# Fitting an antibody to a LuxR-type helix-turn-helix domain

The target is an HTH luxR-type domain-containing protein from Bacillota, possibly one domain of a longer chain, and the binder is an antibody Fv. Every structure and every effect on binding described here is a computed prediction, not a measurement.

Target: MSTYRPEKILDRLTPREIELLQKLVQSQSMKELAKELYISERTLYNHLTNIYSKLDASNLIEAYNKAMELGYINPVM

Starting design: VH: QVQLKESGPDLVQPSQTLSLTCTVSGFSVTSYNVHWVRQPPGKGLEWVGTLWSSGSTRYNSALKSRLSISRDTSKNQVFLKLSSLETEDTAMYYCTRQYYEGGEIIGMDYWGQGTSVTVSS VL: DIQMTQTTSSLSASLGDRVTFSCRASQDVYMLVNWYQQKPDGTVKLLIFYTDDLYSGVPSRFSGSGSGTDYSLTIANLEQEDFATYFCQQSFYARTTFGSGTKLEIK

Predicted structure:
Amino acid sequence: MSTYRPEKILDRLTPREIELLQKLVQSQSMKELAKELYISERTLYNHLTNIYSKLDASNLIEAYNKAMELGYINPVM
Amino acid sequence: QVQLKESGPDLVQPSQTLSLTCTVSGFSVTSYNVHWVRQPPGKGLEWVGTLWSSGSTRYNSALKSRLSISRDTSKNQVFLKLSSLETEDTAMYYCTRQYYEGGEIIGMDYWGQGTSVTVSS
Amino acid sequence: DIQMTQTTSSLSASLGDRVTFSCRASQDVYMLVNWYQQKPDGTVKLLIFYTDDLYSGVPSRFSGSGSGTDYSLTIANLEQEDFATYFCQQSFYARTTFGSGTKLEIK
Repeated sequence: MSTYRPEKILDRLTPREIELLQKLVQSQSMKELAKELYISERTLYNHLTNIYSKLDASNLIEAYNKAMELGYINPVM
Repeated sequence: QVQLKESGPDLVQPSQTLSLTCTVSGFSVTSYNVHWVRQPPGKGLEWVGTLWSSGSTRYNSALKSRLSISRDTSKNQVFLKLSSLETEDTAMYYCTRQYYEGGEIIGMDYWGQGTSVTVSS
Repeated sequence: DIQMTQTTSSLSASLGDRVTFSCRASQDVYMLVNWYQQKPDGTVKLLIFYTDDLYSGVPSRFSGSGSGTDYSLTIANLEQEDFATYFCQQSFYARTTFGSGTKLEIK
């Protein structure tokens, strides 16, 4: 059986990507976050790469701020 | 069969606008991201910008103020416009496809042959 | 933006040799490093993605390694077709960047 097909990359954050971005801000390390989520580091890094590309961001703080500006994430008090 | 081919003028003058076309076959520009990458003579590769399959763009910060990337989906073409040309914009210009598989970023798997652009008065 | 540094501009080697190319990122790029081959005629091909995964059709004599900021490409048993220029690329951050390239010349 084959699950191989080209994937269309959207320019909007998915619900999973929004959740992941919020968890990343709270985490001590990406390795520990991958363990917590029961996914490989490779899977986590690919998710983060997609988030950064969609937000045109070069670091986590910039990504989080842009997500708030675009309305994906509510500002924290 | 996937192919990309760059076309445009080979000689342009400073202050003019460079207009290049990437003609694509074997995949749709609405299904894959397409990059422009340039290489000045004797130097390395420099990413210029990306047209996302959605139509959104991302630009190299150093070029952003002079750069416009667009497409014609009916002709399966991607365009590069770079205004206010300088001699430092002399380079080989490539278009290339970003490949993704299973949620993984694979890289730029198909490249055009490149088109040479000289900016000289 | 993230700098990818290839400090060696050229290497000389003979057929059958093993050579290693180095690439250093200005900050962690989390294994999202690709390697490309550019032939003298300007043709560019993807060799390796995600540090050490071979792209389809690339000979097994090519291999990659690295983590954090330090990455490398190794070619074992050099063949005539391998004399070309090799570029690393980080694709982790939105504004992707390439190294300056290392040219492999025949000794």

Residues are numbered sequentially along each chain, without an antibody numbering scheme.

In the starting design, the light chain lies along a target helix. Light F92 rests against the target's Y45, L48 and Y52, while light Y50 and D53 meet its R42. From CDR-H3, heavy E104 also reaches R42, and heavy I105 contacts the target's N46 and T49. In CDR-H2, heavy W52 covers the target's I9, L10, D11, S53 and K54, with heavy S54 and S56 hydrogen-bonding to D11.

Each variant is built on the working design, the best so far, and compared with it.

## 1. Light L32I

Light L32I is predicted to boost binding. The leucine in CDR-L1 only grazes the target's Y45, N46 and T49, whereas isoleucine settles against Y45. The two are equally large and greasy, so the gain probably comes from shape: branching nearer the backbone seems to suit the tyrosine's position. This variant becomes the working design.

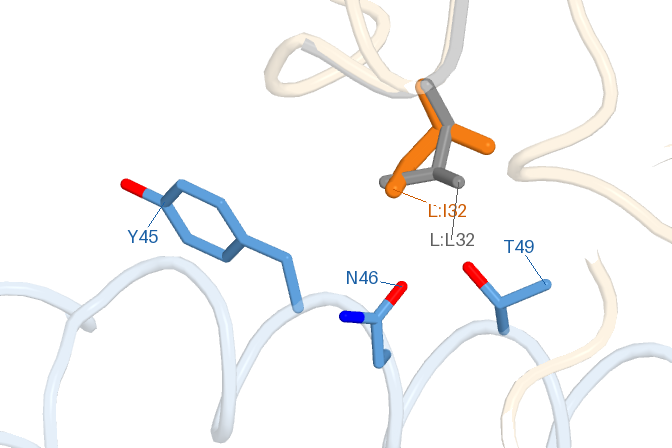
Light L32I beside the target's Y45, N46 and T49, with the old side chain gray, the new one orange and target residues blue. Throughout, dashed lines are the polar contacts of just the one model drawn; the discussion ignores those that don't recur across predictions.

## 2. Light F92N

With light F92N, predicted binding diminishes sharply. The phenylalanine in CDR-L3 sits against the target's Y45, L48 and Y52, a largely hydrophobic patch. Asparagine is smaller and polar, and likely cannot cover that surface. The variant has no reliable modelled pose, so its contacts are unknown.

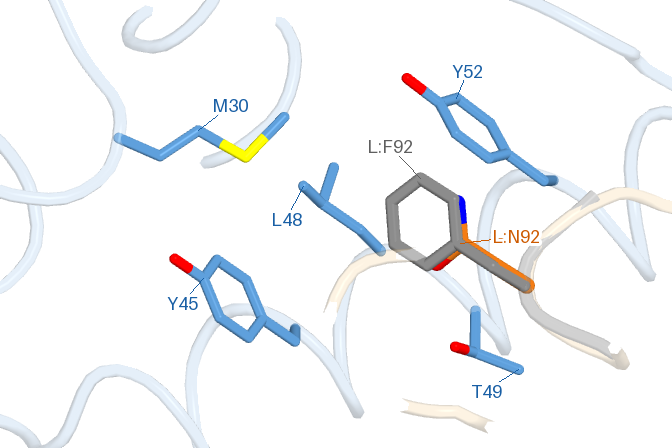
Light F92N, overlaid on the working design's pose, near the target's Y45, L48 and Y52.

## 3. Light F49Y

Light F49Y leaves predicted binding about the same. This framework residue just brushes the target's R42, with or without the added hydroxyl. Elsewhere, the backbone of heavy I105 gains a hydrogen bond to the target's N50, to no clear benefit. The working design keeps F49.

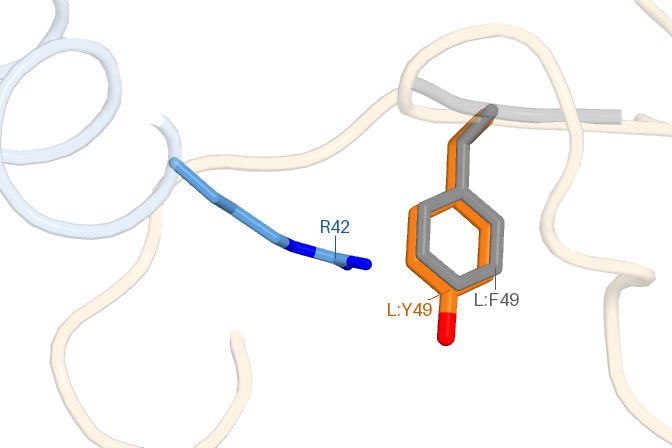
Light F49Y next to the target's R42.

## 4. Light F92Y

Light F92Y is predicted to diminish binding greatly. Tyrosine retains the ring that lies against the target's Y45, L48 and Y52, yet the complex can no longer be modelled with confidence. The patch may lack room for a hydroxyl, or a partner to hydrogen-bond with it. An aromatic ring alone is apparently not enough.

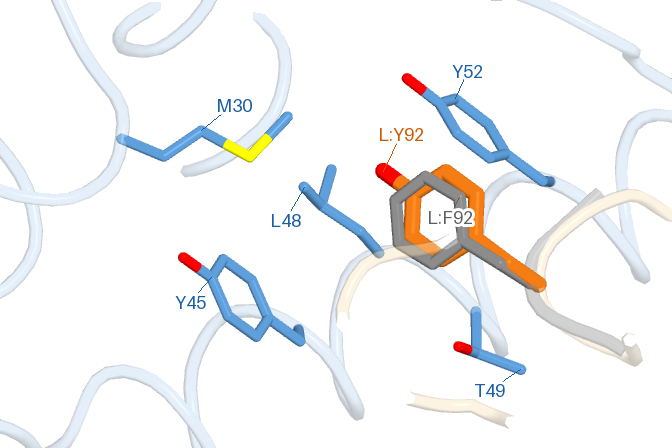
Light F92Y, superimposed on the working design's pose, with the target's Y45, L48 and Y52.

## 5. Heavy S56H

Heavy S56H is predicted to diminish binding. Histidine preserves the serine's hydrogen bond from CDR-H2 to the target's D11, and heavy S54 gains contact with the target's L10. However, heavy Y32 and Y100 lose touch with the target's P6 and I9, respectively. The larger ring may nudge this stretch of the target, though the contacts do not settle the cause. Serine stays.

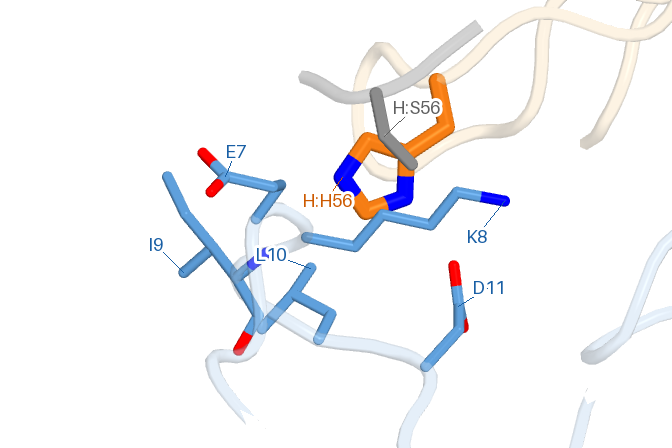
Heavy S56H alongside target residues E7 through D11.

## 6. Light D53L

A large drop in predicted binding follows light D53L. The aspartate in CDR-L2 forms a salt bridge with the target's R42, while leucine can only lean against the arginine. The pose shifts, and heavy Y32, Y100 and G103 lose their contacts with the target's P6, I9 and N50. New contacts, including a salt bridge from heavy R71 to the target's E7, do not compensate. The charge pair at R42 probably helps hold the antibody in register.

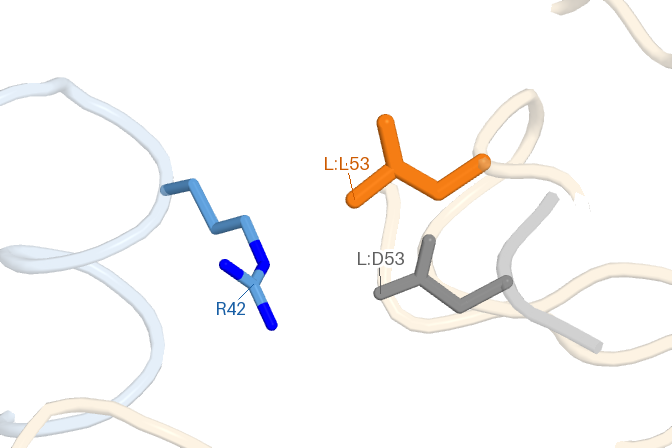
Light D53L facing the target's R42.

## 7. Light F92R

Light F92R is predicted to diminish binding severely. It brings a long, charged side chain to the target's Y45, L48 and Y52, and no dependable pose emerges. Arginine can stack on tyrosines, but burying its charge here is probably costly. Like asparagine and tyrosine, it adds polarity where the patch seems to prefer a plain hydrocarbon ring.

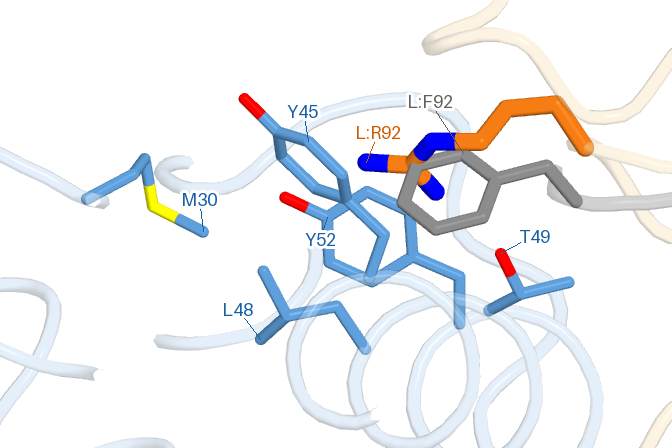
Light F92R among the target's Y45, L48 and Y52.

## 8. Heavy Y99N

Predicted binding is essentially unchanged by heavy Y99N. Although this position lies in CDR-H3, neither side chain makes lasting contact with the target. A hydrogen bond to the target's N50 passes from the backbone of heavy G103 to heavy Y100, apparently an even trade. The substitution is not carried forward.

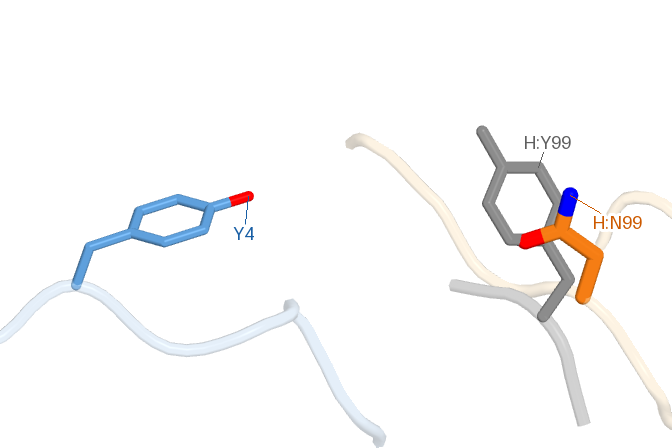
Heavy Y99N shown with the target's Y4.

## 9. Light Y55W

Light Y55W makes little difference to predicted binding. The tyrosine in CDR-L2 has no consistent contact with the target, and the larger tryptophan finds none either. Extra aromatic surface presumably helps only where it has something to meet, and the working design retains Y55.

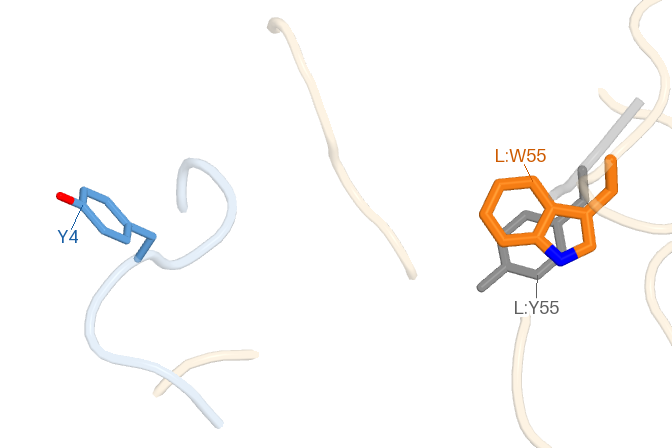
Light Y55W shown with the target's Y4.

## 10. Light Y50E

Light Y50E is predicted to diminish binding markedly. The tyrosine in CDR-L2 lies against the target's R42, where an aromatic face can interact favorably with the flat, positive guanidinium group. Glutamate might seem a natural partner for arginine, but the variant yields no trustworthy pose. With light D53 and heavy E104 already near R42 in the starting design, a ring may be worth more than another acid.

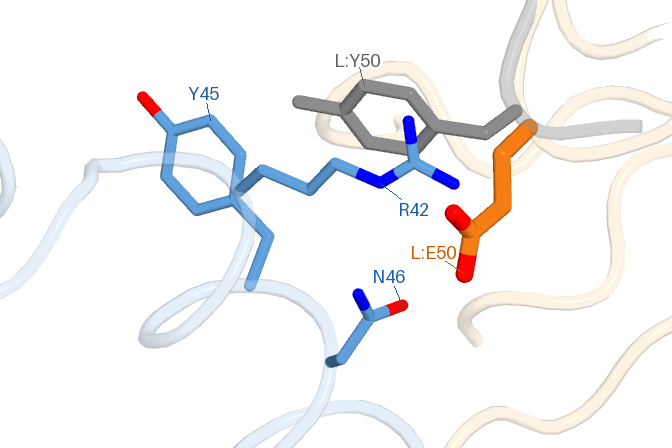
Light Y50E, placed on the working design's pose, near the target's R42, Y45 and N46.

## 11. Light Y50N

Predicted binding diminishes steeply with light Y50N. Asparagine is neutral and can form hydrogen bonds, but it lacks the broad face that tyrosine offers the target's R42. The pose is again uncertain. Since a neutral replacement also fares badly, the missing ring is a likelier explanation than charge alone.

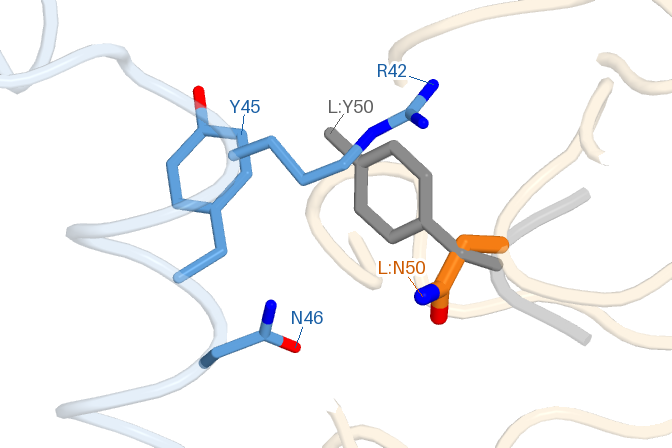
Light Y50N beside the target's R42, Y45 and N46.

## 12. Heavy I105G

Heavy I105G is predicted to diminish binding substantially. In the working design, this CDR-H3 isoleucine nestles against the target's I9 and N50, whereas glycine only skims N46. The pose shifts, and heavy Y32, W52 and Y100 lose contact with the target's P6, D11 and I9, respectively. Glycine removes hydrophobic bulk and makes the backbone more flexible, either of which could unseat the loop.

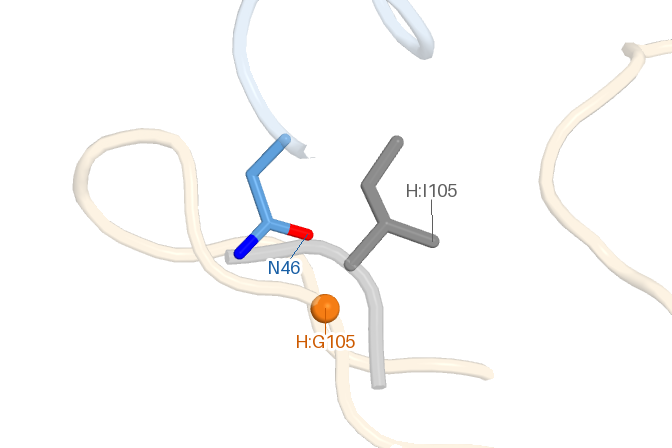
Heavy I105G near the target's N46, with the earlier binder overlaid on the variant's pose.

## 13. Heavy Y100W

With heavy Y100W, predicted binding holds roughly steady. Tryptophan keeps the tyrosine's contact with the target's I9 and also reaches N50. Either ring seems adequate at this CDR-H3 position, and the added contact brings no evident gain. Y100 remains in the working design.

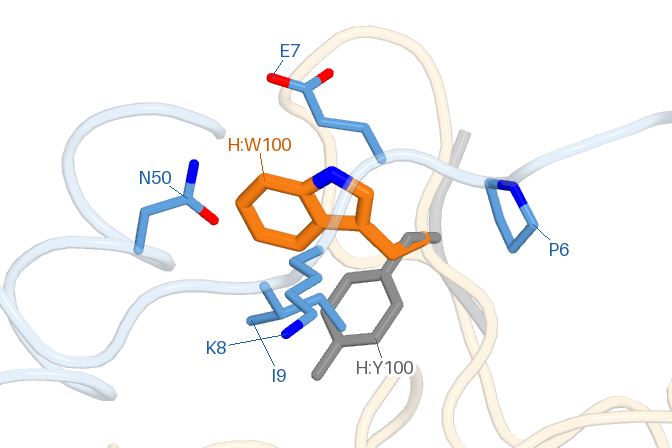
Heavy Y100W with the target's P6, I9 and N50.

## 14. Light Y50K

Light Y50K is predicted to diminish binding by a wide margin. Lysine replaces the ring against the target's R42 with a flexible, positive chain, and the antibody cannot be placed reliably. Repulsion may contribute, but acidic, neutral and basic replacements all do poorly here, which points to their shared loss of the aromatic ring.

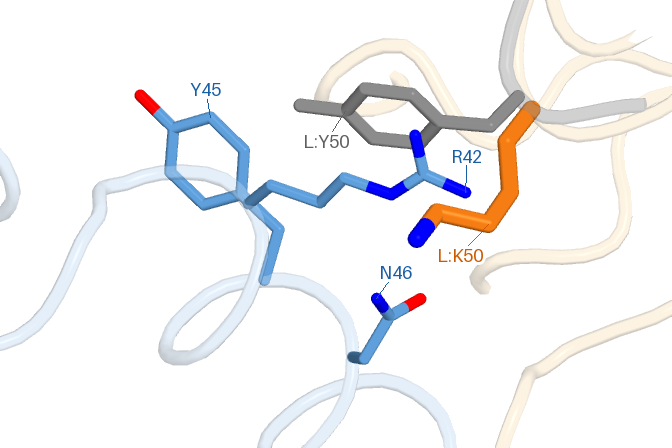
Light Y50K, set onto the working design's pose, by the target's R42, Y45 and N46.

## 15. Heavy Y100G

Heavy Y100G diminishes predicted binding. Glycine gives up the tyrosine's contact with the target's I9 and scarcely reaches N50. Heavy Y32, W52 and G103 also lose contacts with the target's P6, D11 and N50, while light A94 gains one with its S53. Given that tryptophan is tolerated, bulk here probably helps support the loop and its neighbors.

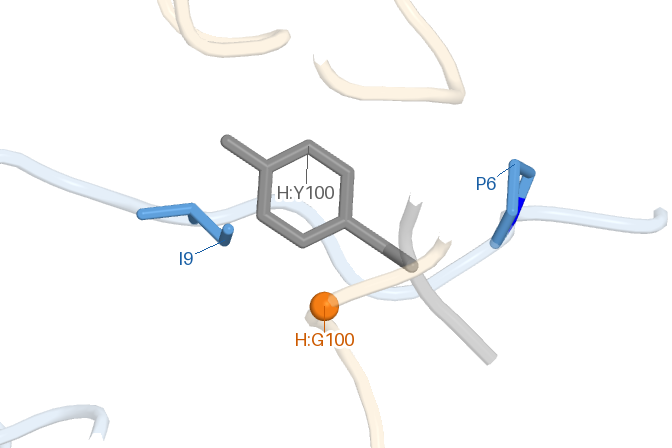
Heavy Y100G near the target's P6 and I9.

## 16. Heavy W52R

Heavy W52R is predicted to boost binding. Tryptophan spreads across the target's I9, L10, D11, S53 and K54, while arginine forms a salt bridge with D11 and a hydrogen bond to S53. Heavy R58 also pairs with D11, heavy S54 meets the target's L10, and the backbone of heavy I105 hydrogen-bonds to its N46.

Heavy Y32 and Y100 lose the target's P6 and I9, as they do with heavy S56H, so those contacts appear dispensable. Matching the charge of D11 seems more valuable than covering it with a large ring. This variant becomes the working design.

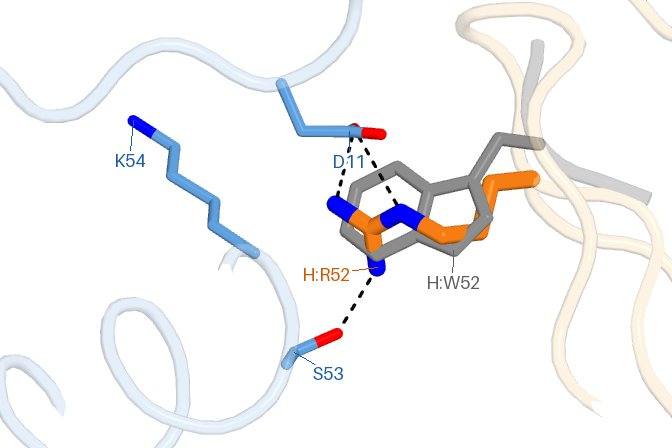
Heavy W52R with the target's D11, S53 and K54, the earlier binder overlaid on the variant's pose.

## The resulting design

The best design carries light L32I and heavy W52R. It is predicted to bind far more strongly than the starting design, with a confidently modelled interface.

Final design: VH: QVQLKESGPDLVQPSQTLSLTCTVSGFSVTSYNVHWVRQPPGKGLEWVGTLRSSGSTRYNSALKSRLSISRDTSKNQVFLKLSSLETEDTAMYYCTRQYYEGGEIIGMDYWGQGTSVTVSS VL: DIQMTQTTSSLSASLGDRVTFSCRASQDVYMIVNWYQQKPDGTVKLLIFYTDDLYSGVPSRFSGSGSGTDYSLTIANLEQEDFATYFCQQSFYARTTFGSGTKLEIK

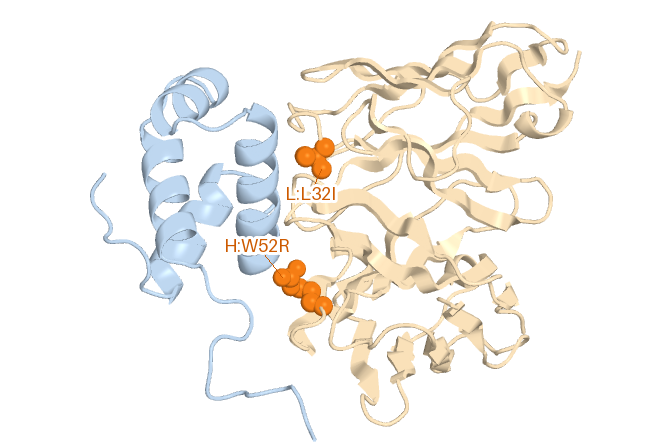
The whole complex, with the target pale blue, the binder pale orange and the side chains of light L32I and heavy W52R as orange spheres.

## What this target wants

The predictions favor close hydrophobic contact along the target's Y45, L48, T49 and Y52, with phenylalanine at light 92 and isoleucine at light 32. At the target's R42, they favor an aromatic ring at light 50 together with an acid at light 53. Around the target's D11, they favor arginine at heavy 52, supported by heavy R58 and the small serines at heavy 54 and 56. Heavy R58 and light R95 also pair with the target's D56 in the model, though no variant tests them.

In CDR-H3, the predictions favor keeping isoleucine at heavy 105 and a large ring at heavy 100. The substitutions tried at light 49, light 55 and heavy 99, which have little or no target contact, offer no clear gain. The changes to avoid, on this computed evidence, are added polarity at light 92, loss of the ring at light 50 or the charge at light 53, histidine at heavy 56, and glycine at heavy 100 or 105.